User: The target is a response regulator transcription factor from Campylobacter fetus, possibly just one domain of it.

Target sequence: MRLGKLKGFDILVVEDCYMARTALKLGLKQYCRCYYEASNGSKGIEIFKNHKIDIIITGIHMPLLNGLEMIEDIKKVKPQQSFIVITSYDTL

Starting nanobody, numbered sequentially like the target: QVQLQESGGGSVQPGGSLTLSCAASGYTLSDAIVGWFRQAPGKENEGVAAISPVDNDTTYADSVKGRFTISRDNAKDTVYLRMNSLKPEDTAIYYCASYDIDLDEIIITRYWGQGTQVTVSS

Predicted complex (target, then binder):
């Protein structure tokens, strides 16, 4: 239903947690056109520069370059870039 | 407080079957992507299966296709993993996770379970 809005879009998921990145891939890849992933903000920027990315889904708390810093850097290049931020309610 | 809880793990012989449950409290799974993951001793975590809220579409890892089935019961806020034809290499701690994706509010909220052990002994 709501995930159908992703059809035709190229998506980049930036998330340092392997399990979280895998969960998102399993759930989202079938609904978008091209699916990219990165384990940190620096790799996320590299993919953004080398591919046309319609939506960036990112966690905030990542080592090296955190998600907010990545968003700021990308907006300097493409101010209209769409982002979705992952918030966490971890019980572990 | 939101909580995910796995259950249904245990020991079975090769070729046996188990059904795992992932139940939510304080949270509704009907609009969430729910995935099952596993970690065997000495190995990295791997994704096993996921079910989406769109038409309950499912995705499986190649290693489990045809043997495992993920399903959702929204009335019970529960997601199941039915595991048939179990093999010793399926031995692992199994975890569920949910991602509530709200494209109107432009946010994803994630929750993790605590894990349940599955042991397939020859």
């Amino acid at each position: 239903m709501r995930l159908g809005k992703l059809k035709g879009f190229d998506i980049l998921v930036v998330e340092d947690c392997y399990m979280a990145r895998t969960a998102l891939k399993l759930g989202l890849k079938q609904y978008c056109r091209c699916y990219y992933e990165a384990s940190n903000g620096s790799k996320g920027i590299e993919i953004f520069k080398n591919h046309k990315i319609d939506i960036i889904i990112t966690g905030i708390h990542m080592p090296l370059l955190n998600g907010l810093e990545m968003i700021e850097d990308i907006k300097k290049v493409k101010p209209q870039q769409s982002f979705i931020v992952i918030t966490s309610y971890d019980t572990l | 407080q939101v909580q995910l809880q796995e259950s249904g793990g245990g020991s079975v012989q090769p070729g046996g079957s188990l059904t795992l449950s992932c139940a939510a409290s304080g949270y509704t799974l009907s609009d969430a992507i729910v995935g099952w993951f596993r970690q065997a001793p000495g190995k990295e975590n791997e994704g096993v299966a996921a079910i989406s809220p769109v038409d309950n579409d499912t995705t499986y890892a190649d290693s489990v296709k045809g043997r495992f089935t993920i399903s959702r019961d929204n009335a019970k806020d529960t997601v199941y993993l039915r595991m048939n034809s179990l093999k010793p290499e399926d031995t692992a701690i199994y975890y569920c996770a949910s991602y509530d994706i709200d494209l109107d509010e432009i946010i994803i909220t994630r929750y993790w379970g605590q894990g349940t052990q599955v042991t397939v002994s020859s």

Expert: All structures and effects discussed here are computed predictions, and none comes from a measurement.

User: What does Y99R+Y111L do to the starting design?

Expert: Predicted binding is greatly reduced. Both positions lie in the binder's CDR3, where Tyr99 rests against the target's helical Ala20, Ala23 and Leu24, and Tyr111 against its loop residue Tyr89. The variant has no reliable pose to inspect. A charged arginine plausibly suits that nonpolar helix face poorly, but the effects of the two substitutions cannot be separated.

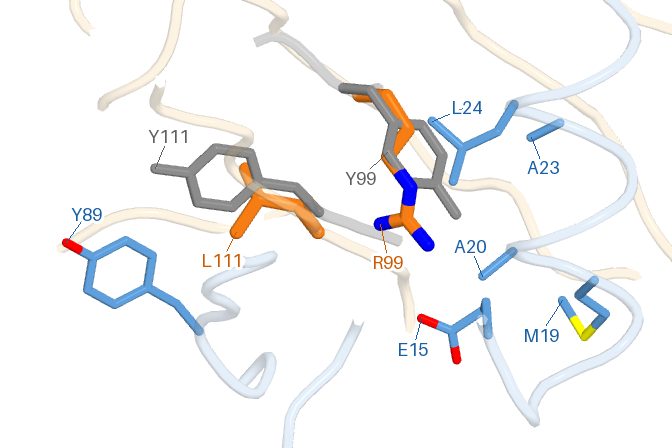
Y99R+Y111L near target Ala20, Ala23, Leu24 and Tyr89, with old side chains gray, new ones orange and target residues blue. Here and below, any dashes link polar atoms that lie close in one sampled model; the discussion ignores those that don't recur across predictions.

User: And I33H+Y99F?

Expert: This variant is far less likely to bind than the start, by the model, and again cannot be placed with confidence. Ile33 in CDR1 originally lies against target Gly27. Histidine brings polarity to that close approach, while phenylalanine removes the hydroxyl of Tyr99. Either or both could be responsible.

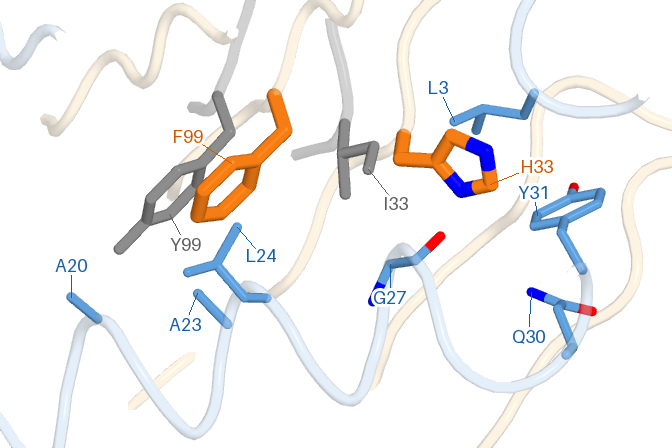
I33H+Y99F with target Ala20, Ala23, Leu24 and Gly27.

User: How does I101F+R110Q fare?

Expert: Predicted binding is essentially unchanged. In CDR3, Phe101 covers target Leu3 and Leu28 as isoleucine does. Gln110 gives up arginine's salt bridge to target Glu15 and its packing on Ser88, but keeps a hydrogen bond to Ser88 and backbone bonds with Thr87 and Tyr89. Binder Ile107 also leaves target Thr87. The salt bridge appears dispensable, unless the substitutions offset each other.

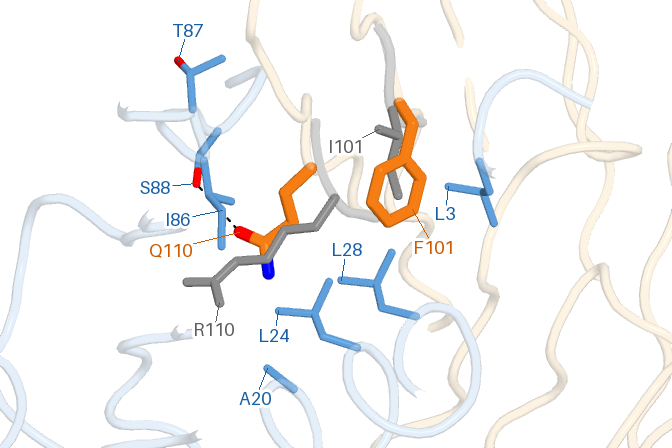
I101F+R110Q with target Leu3, Leu28, Thr87 and Ser88.

User: What about D57M+I106L?

Expert: Predicted affinity rises, making this the best design so far. In CDR2, Asp57 only grazes target Gln30, and Met57 only grazes Leu26. In CDR3, Leu106 sits on the target's strand residue Ile84, just as isoleucine does. Binder Val54 loses touch with target Tyr31. These contacts do not explain the gain, and neither substitution can be credited alone.

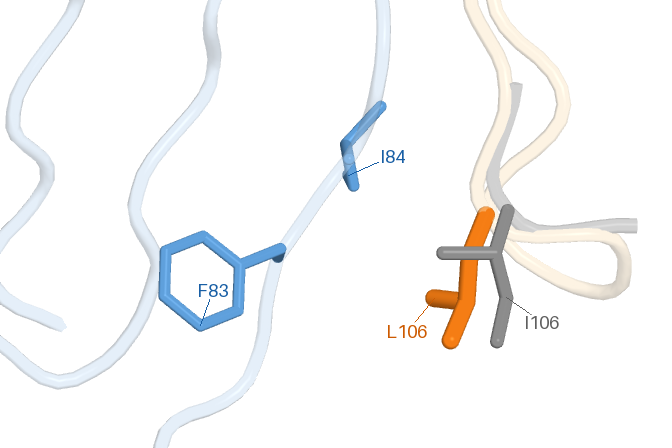
I106L beside target Phe83 and Ile84.

User: Suppose D55L+L106W is added to that.

Expert: Predicted affinity holds about level, so neither is kept. Binder position 55 in CDR2 only brushes target Gln30, whether it is aspartate or leucine. Trp106 keeps the contact with target Ile84 and extends to Ile55. Elsewhere, binder Met57 settles onto target Leu26, and Tyr99 reaches Ile86. There seems to be room for a large ring at 106, though the extra contact brings no net benefit.

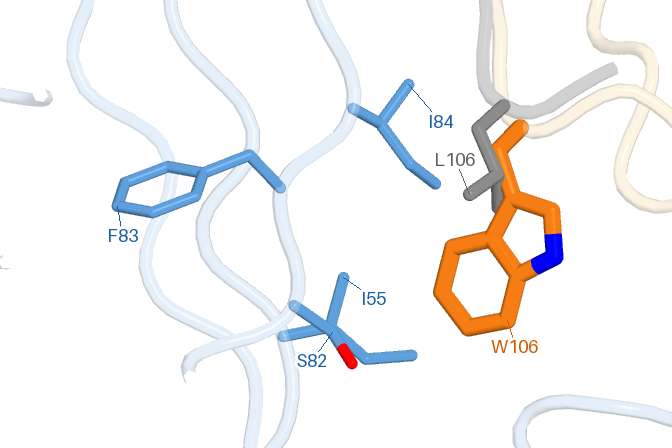
L106W with target Ile55, Phe83 and Ile84.

User: What happens with I108V?

Expert: Predicted binding stays about the same, and Ile108 remains. This CDR3 residue pairs its backbone with target Val85 and Thr87, like an added strand, while its side chain meets target Ile57, Ile84 and Ile86. The shorter valine retains the pairing and the Ile86 contact. That suggests the backbone matters more here than the side chain's full reach.

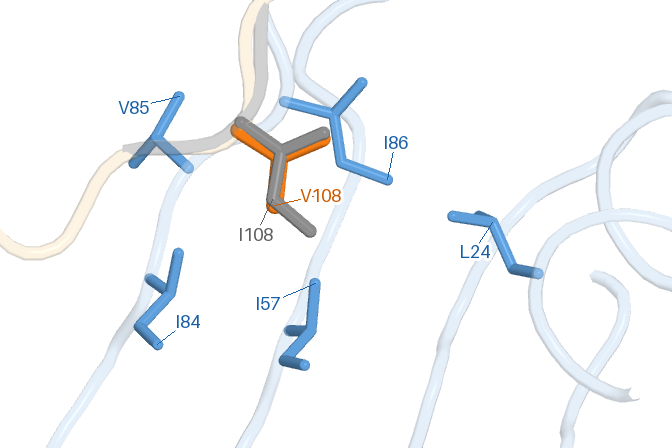
I108V with target Ile57, Ile84, Val85 and Ile86.

User: And L103S?

Expert: The variant is expected to be a weaker binder than the best design so far. Leu103 in CDR3 nestles against Leu3, Lys5 and Leu6 in the target's N-terminal helix. Serine still touches Lys5 and hydrogen-bonds to the backbone of target Arg2, but leaves the leucines. Binder Arg110 also regains its salt bridge to Glu15. These polar gains apparently cannot replace the lost hydrophobic packing.

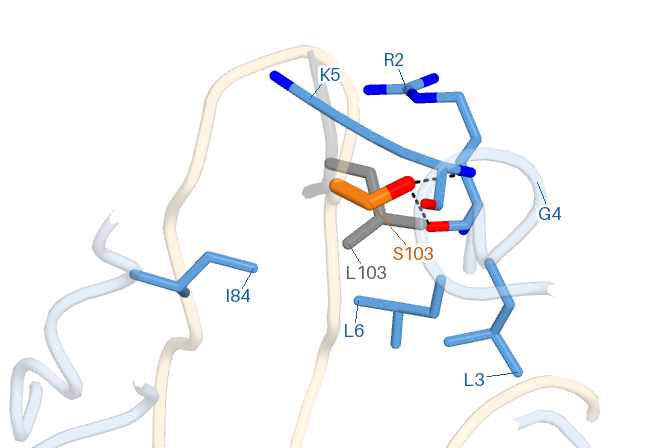
L103S with target Arg2, Leu3, Lys5 and Leu6.

User: What does R110V do on its own?

Expert: Predicted binding is improved, and this becomes the best design so far. In the preceding design, Arg110 packs against and hydrogen-bonds to target Ser88, with no salt bridge to Glu15. Valine drops the Ser88 contacts but preserves the backbone bonds with Thr87 and Tyr89. Binder Leu106 gains a backbone bond with target Val85, while Tyr99 slips off Leu24. Valine's branched side chain favors an extended backbone, so it may steady the strand pairing in a way that arginine and glutamine do not.

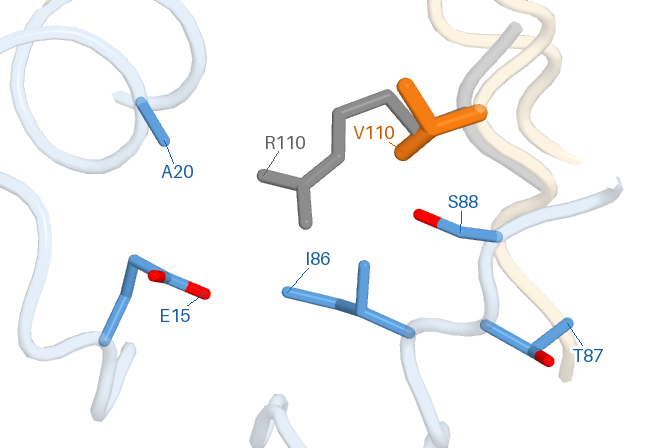
R110V with target Glu15, Thr87 and Ser88.

User: With Val110 in place, how does A50M do?

Expert: Predicted affinity falls. Ala50 in CDR2 touches the target's helical Ala23, and the longer methionine finds no further partner. Meanwhile, hydrogen bonds from binder Asp55 to target Gln30 and from Leu106 to Val85 disappear. The added bulk may nudge the binder away from its preferred position.

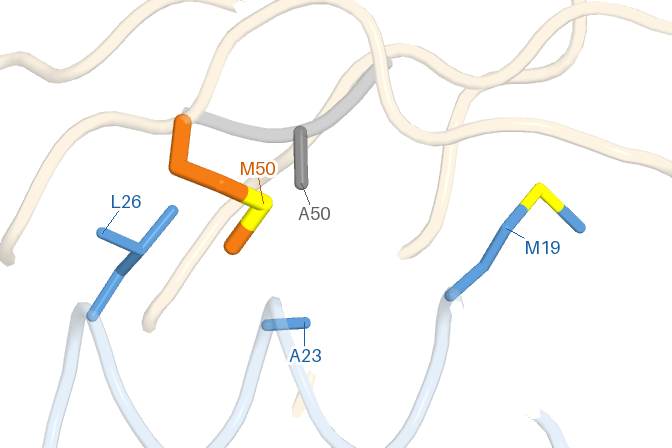
A50M facing target Met19, Ala23 and Leu26.

User: And A50I+I107H?

Expert: By the model, this is less likely to bind than the best design so far. Ile50 spreads from target Ala23 onto Met19 and Thr22. His107 in CDR3 keeps isoleucine's contact with target Thr87 and adds a hydrogen bond to it. Binder Tyr99 gains target Ala23 and Leu24, and Leu4 bonds to Thr91, but the Leu106 backbone bond with Val85 goes. The added contacts do not account for the decline. Crowding at 50 would fit the methionine result, although His107 may contribute.

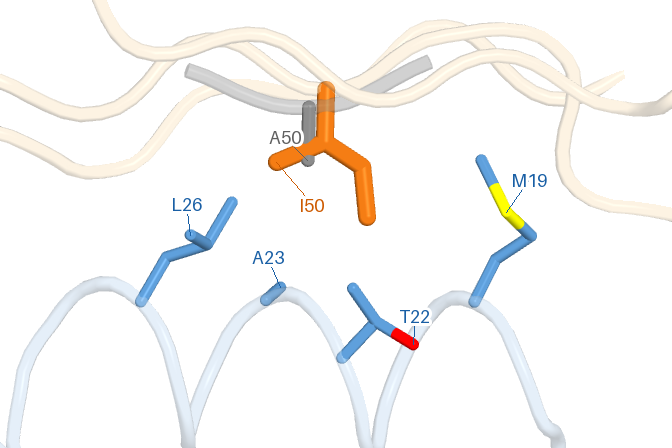
A50I with target Met19, Thr22 and Ala23.

User: What is the effect of S52V?

Expert: The variant is expected to be a stronger binder and takes over as the best design so far. Ser52 in CDR2 touches only target Leu26, whereas valine fits against Ala23, Leu26 and Gly27. Its neighbors adjust: binder Val54 gains Gln30 and Tyr31, Ala50 shifts from Ala23 to Met19, Ile33 leaves Gly27, and Asp55 loses its bond to Gln30. Alanine and glycine probably leave a shallow hollow on the target helix that a compact nonpolar side chain fills well.

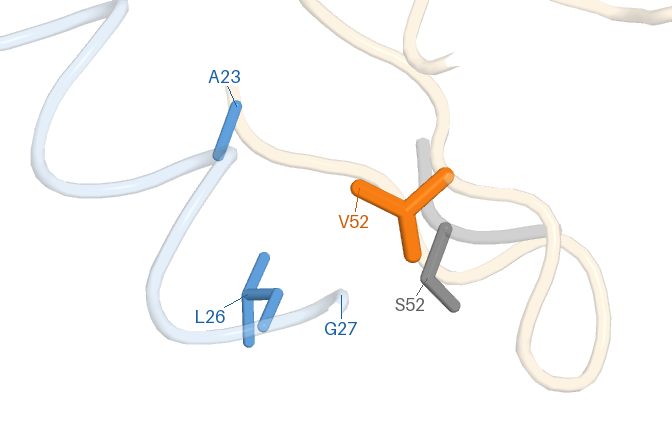
S52V with target Ala23, Leu26 and Gly27.

User: How does I108P compare with that design?

Expert: Predicted affinity falls sharply. Ile108 lies on target Ile84 and Ile86 and pairs with the backbone of Val85 and Thr87, while the proline variant yields no trustworthy pose. Proline has no amide hydrogen to donate and constrains the backbone, so it likely breaks the pairing that valine preserves.

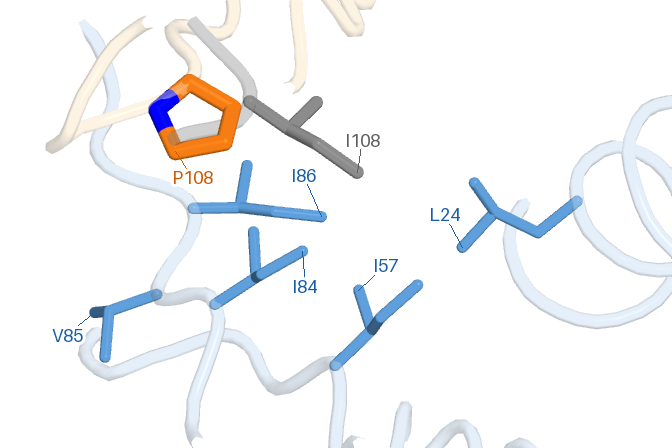
I108P with target Ile84, Val85 and Ile86.

User: What about V52Y?

Expert: The model makes this a much weaker binder. Tyrosine gives up valine's packing on target Ala23 and Leu26, lying instead along Gly27, Gln30 and Tyr31, with hydrogen bonds to Gln30 and the Leu26 backbone. Other contacts shift too: binder Ile33 moves from Ala23 and Leu24 to Leu3, framework Phe37 moves from Met19 to Thr22, and Leu4 bonds to Thr91. The ring seems too large for the hollow and displaces the binder.

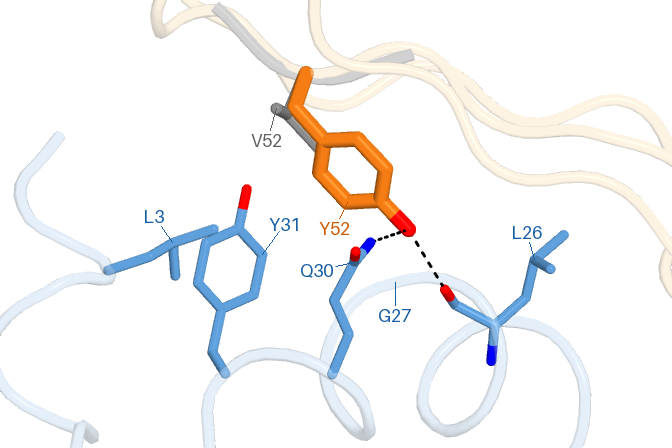
V52Y with target Leu26, Gly27, Gln30 and Tyr31, the old binder laid onto the new pose.

User: And Y99N?

Expert: Predicted binding is strongly reduced. In the best design so far, Tyr99 rests on target Ala20. Asparagine loses that contact and hardly reaches Leu24, though binder Leu103 picks up Lys5. A small polar residue probably leaves this nonpolar surface poorly covered. The earlier variants with arginine or phenylalanine here each carry a second substitution, so whether the hydroxyl matters remains open.

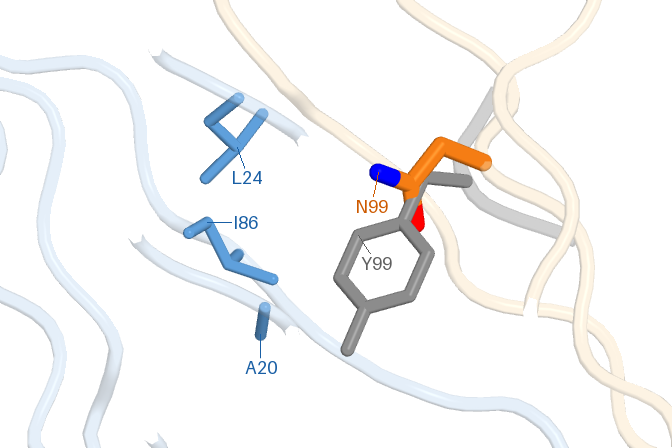
Y99N with target Ala20, Leu24 and Ile86.

User: What does V54I do?

Expert: Predicted affinity barely moves, and Val54 stays. In CDR2, valine meets target Gly27, Gln30 and Tyr31, while isoleucine meets only Gln30. Binder Val110 also loses a contact it has by now made with target Ser88. The exact packing at this end of the helix appears to matter little.

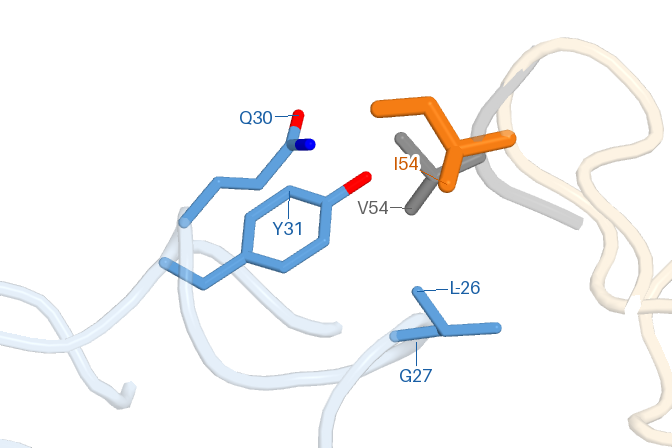
V54I with target Gly27, Gln30 and Tyr31.

User: How about Y111F?

Expert: The variant is about as likely to bind as the best design so far, by the model, and is not carried forward. Phenylalanine keeps tyrosine's contact with target Tyr89 and adds Thr91, while binder Val110 again parts from Ser88. The ring seems sufficient here without its hydroxyl.

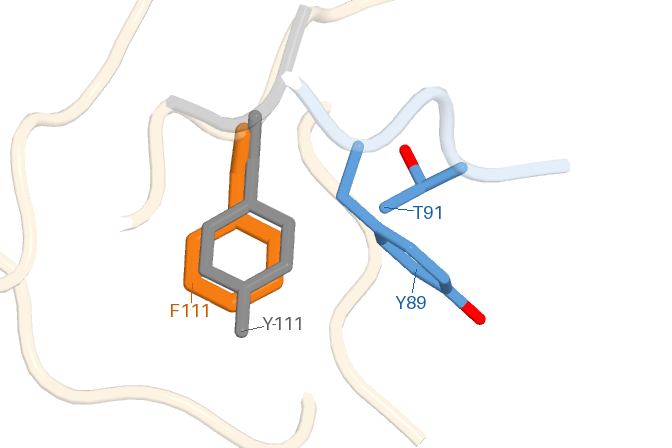
Y111F beside target Tyr89 and Thr91.

User: And L106F?

Expert: Predicted binding is effectively unchanged, so Leu106 is retained. Phenylalanine sits on target Ile84 as leucine does, and restores a backbone bond with Val85 that the best design so far lacks. Binder Val110 loses its Ser88 contact. As with tryptophan, the site appears to accept a larger hydrophobic group without rewarding it.

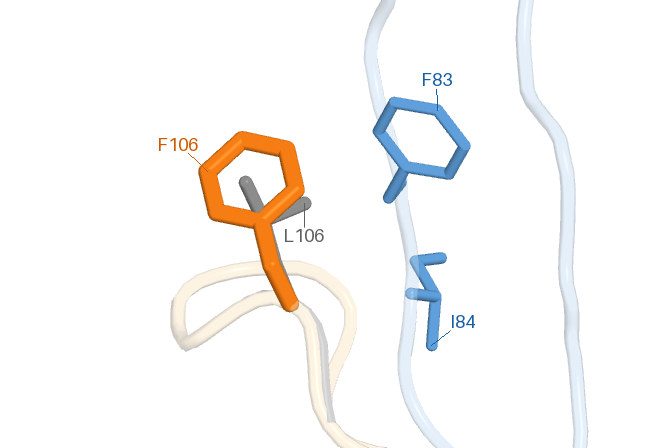
L106F beside target Phe83 and Ile84.

User: What happens with D104T?

Expert: There is no clear change in predicted affinity, and Asp104 stays. This CDR3 aspartate forms a salt bridge with target Lys5, which threonine replaces with a hydrogen bond. A neutral polar partner seems to serve the lysine about equally well.

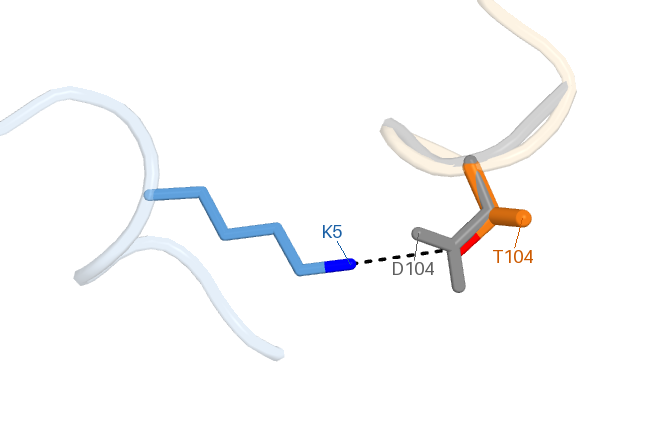
D104T with target Lys5.

User: Which design comes out best overall?

Expert: The one carrying S52V+D57M+I106L+R110V. It has a confidently modelled interface and is expected to be a far stronger binder than the start.

Its sequence is: QVQLQESGGGSVQPGGSLTLSCAASGYTLSDAIVGWFRQAPGKENEGVAAIVPVDNMTTYADSVKGRFTISRDNAKDTVYLRMNSLKPEDTAIYYCASYDIDLDELIITVYWGQGTQVTVSS

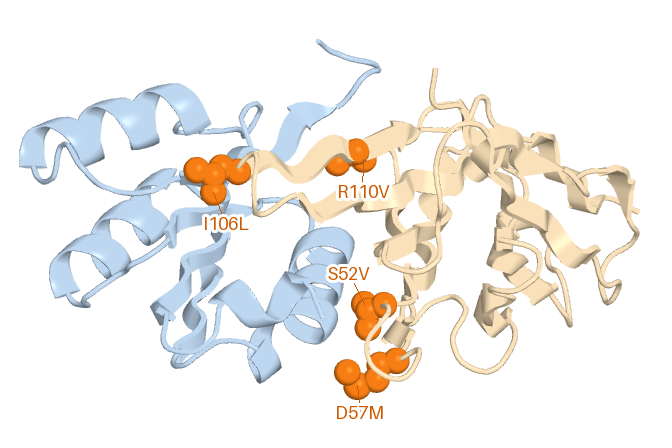
The whole final complex, with the target pale blue, the binder pale orange and side chains that differ from the start as orange spheres.

User: What does this target want from a binder?

Expert: The predictions favor a CDR3 that runs alongside the target's strand, with binder positions 108 and 110 pairing their backbones with Val85, Thr87 and Tyr89. Isoleucine or valine serves at 108, and valine is preferred to arginine at 110. Nearby, 106 accepts various hydrophobic side chains against target Ile84, and 111 takes either tyrosine or phenylalanine against Tyr89.

On the target's helices, they favor nonpolar packing of the right size: binder Tyr99 over Ala20, Leu103 against Leu3 and Leu6, a compact Val52 among Ala23, Leu26 and Gly27, and a small Ala50 near Met19. Met57 comes along with Leu106, so its own contribution is unknown.

The predictions argue against proline at 108, small polar residues at 99 or 103, and extra bulk at 50 or a large ring at 52. The salt bridges from 104 and 110 appear replaceable, and added hydrogen bonds do not make up for poorer hydrophobic fit.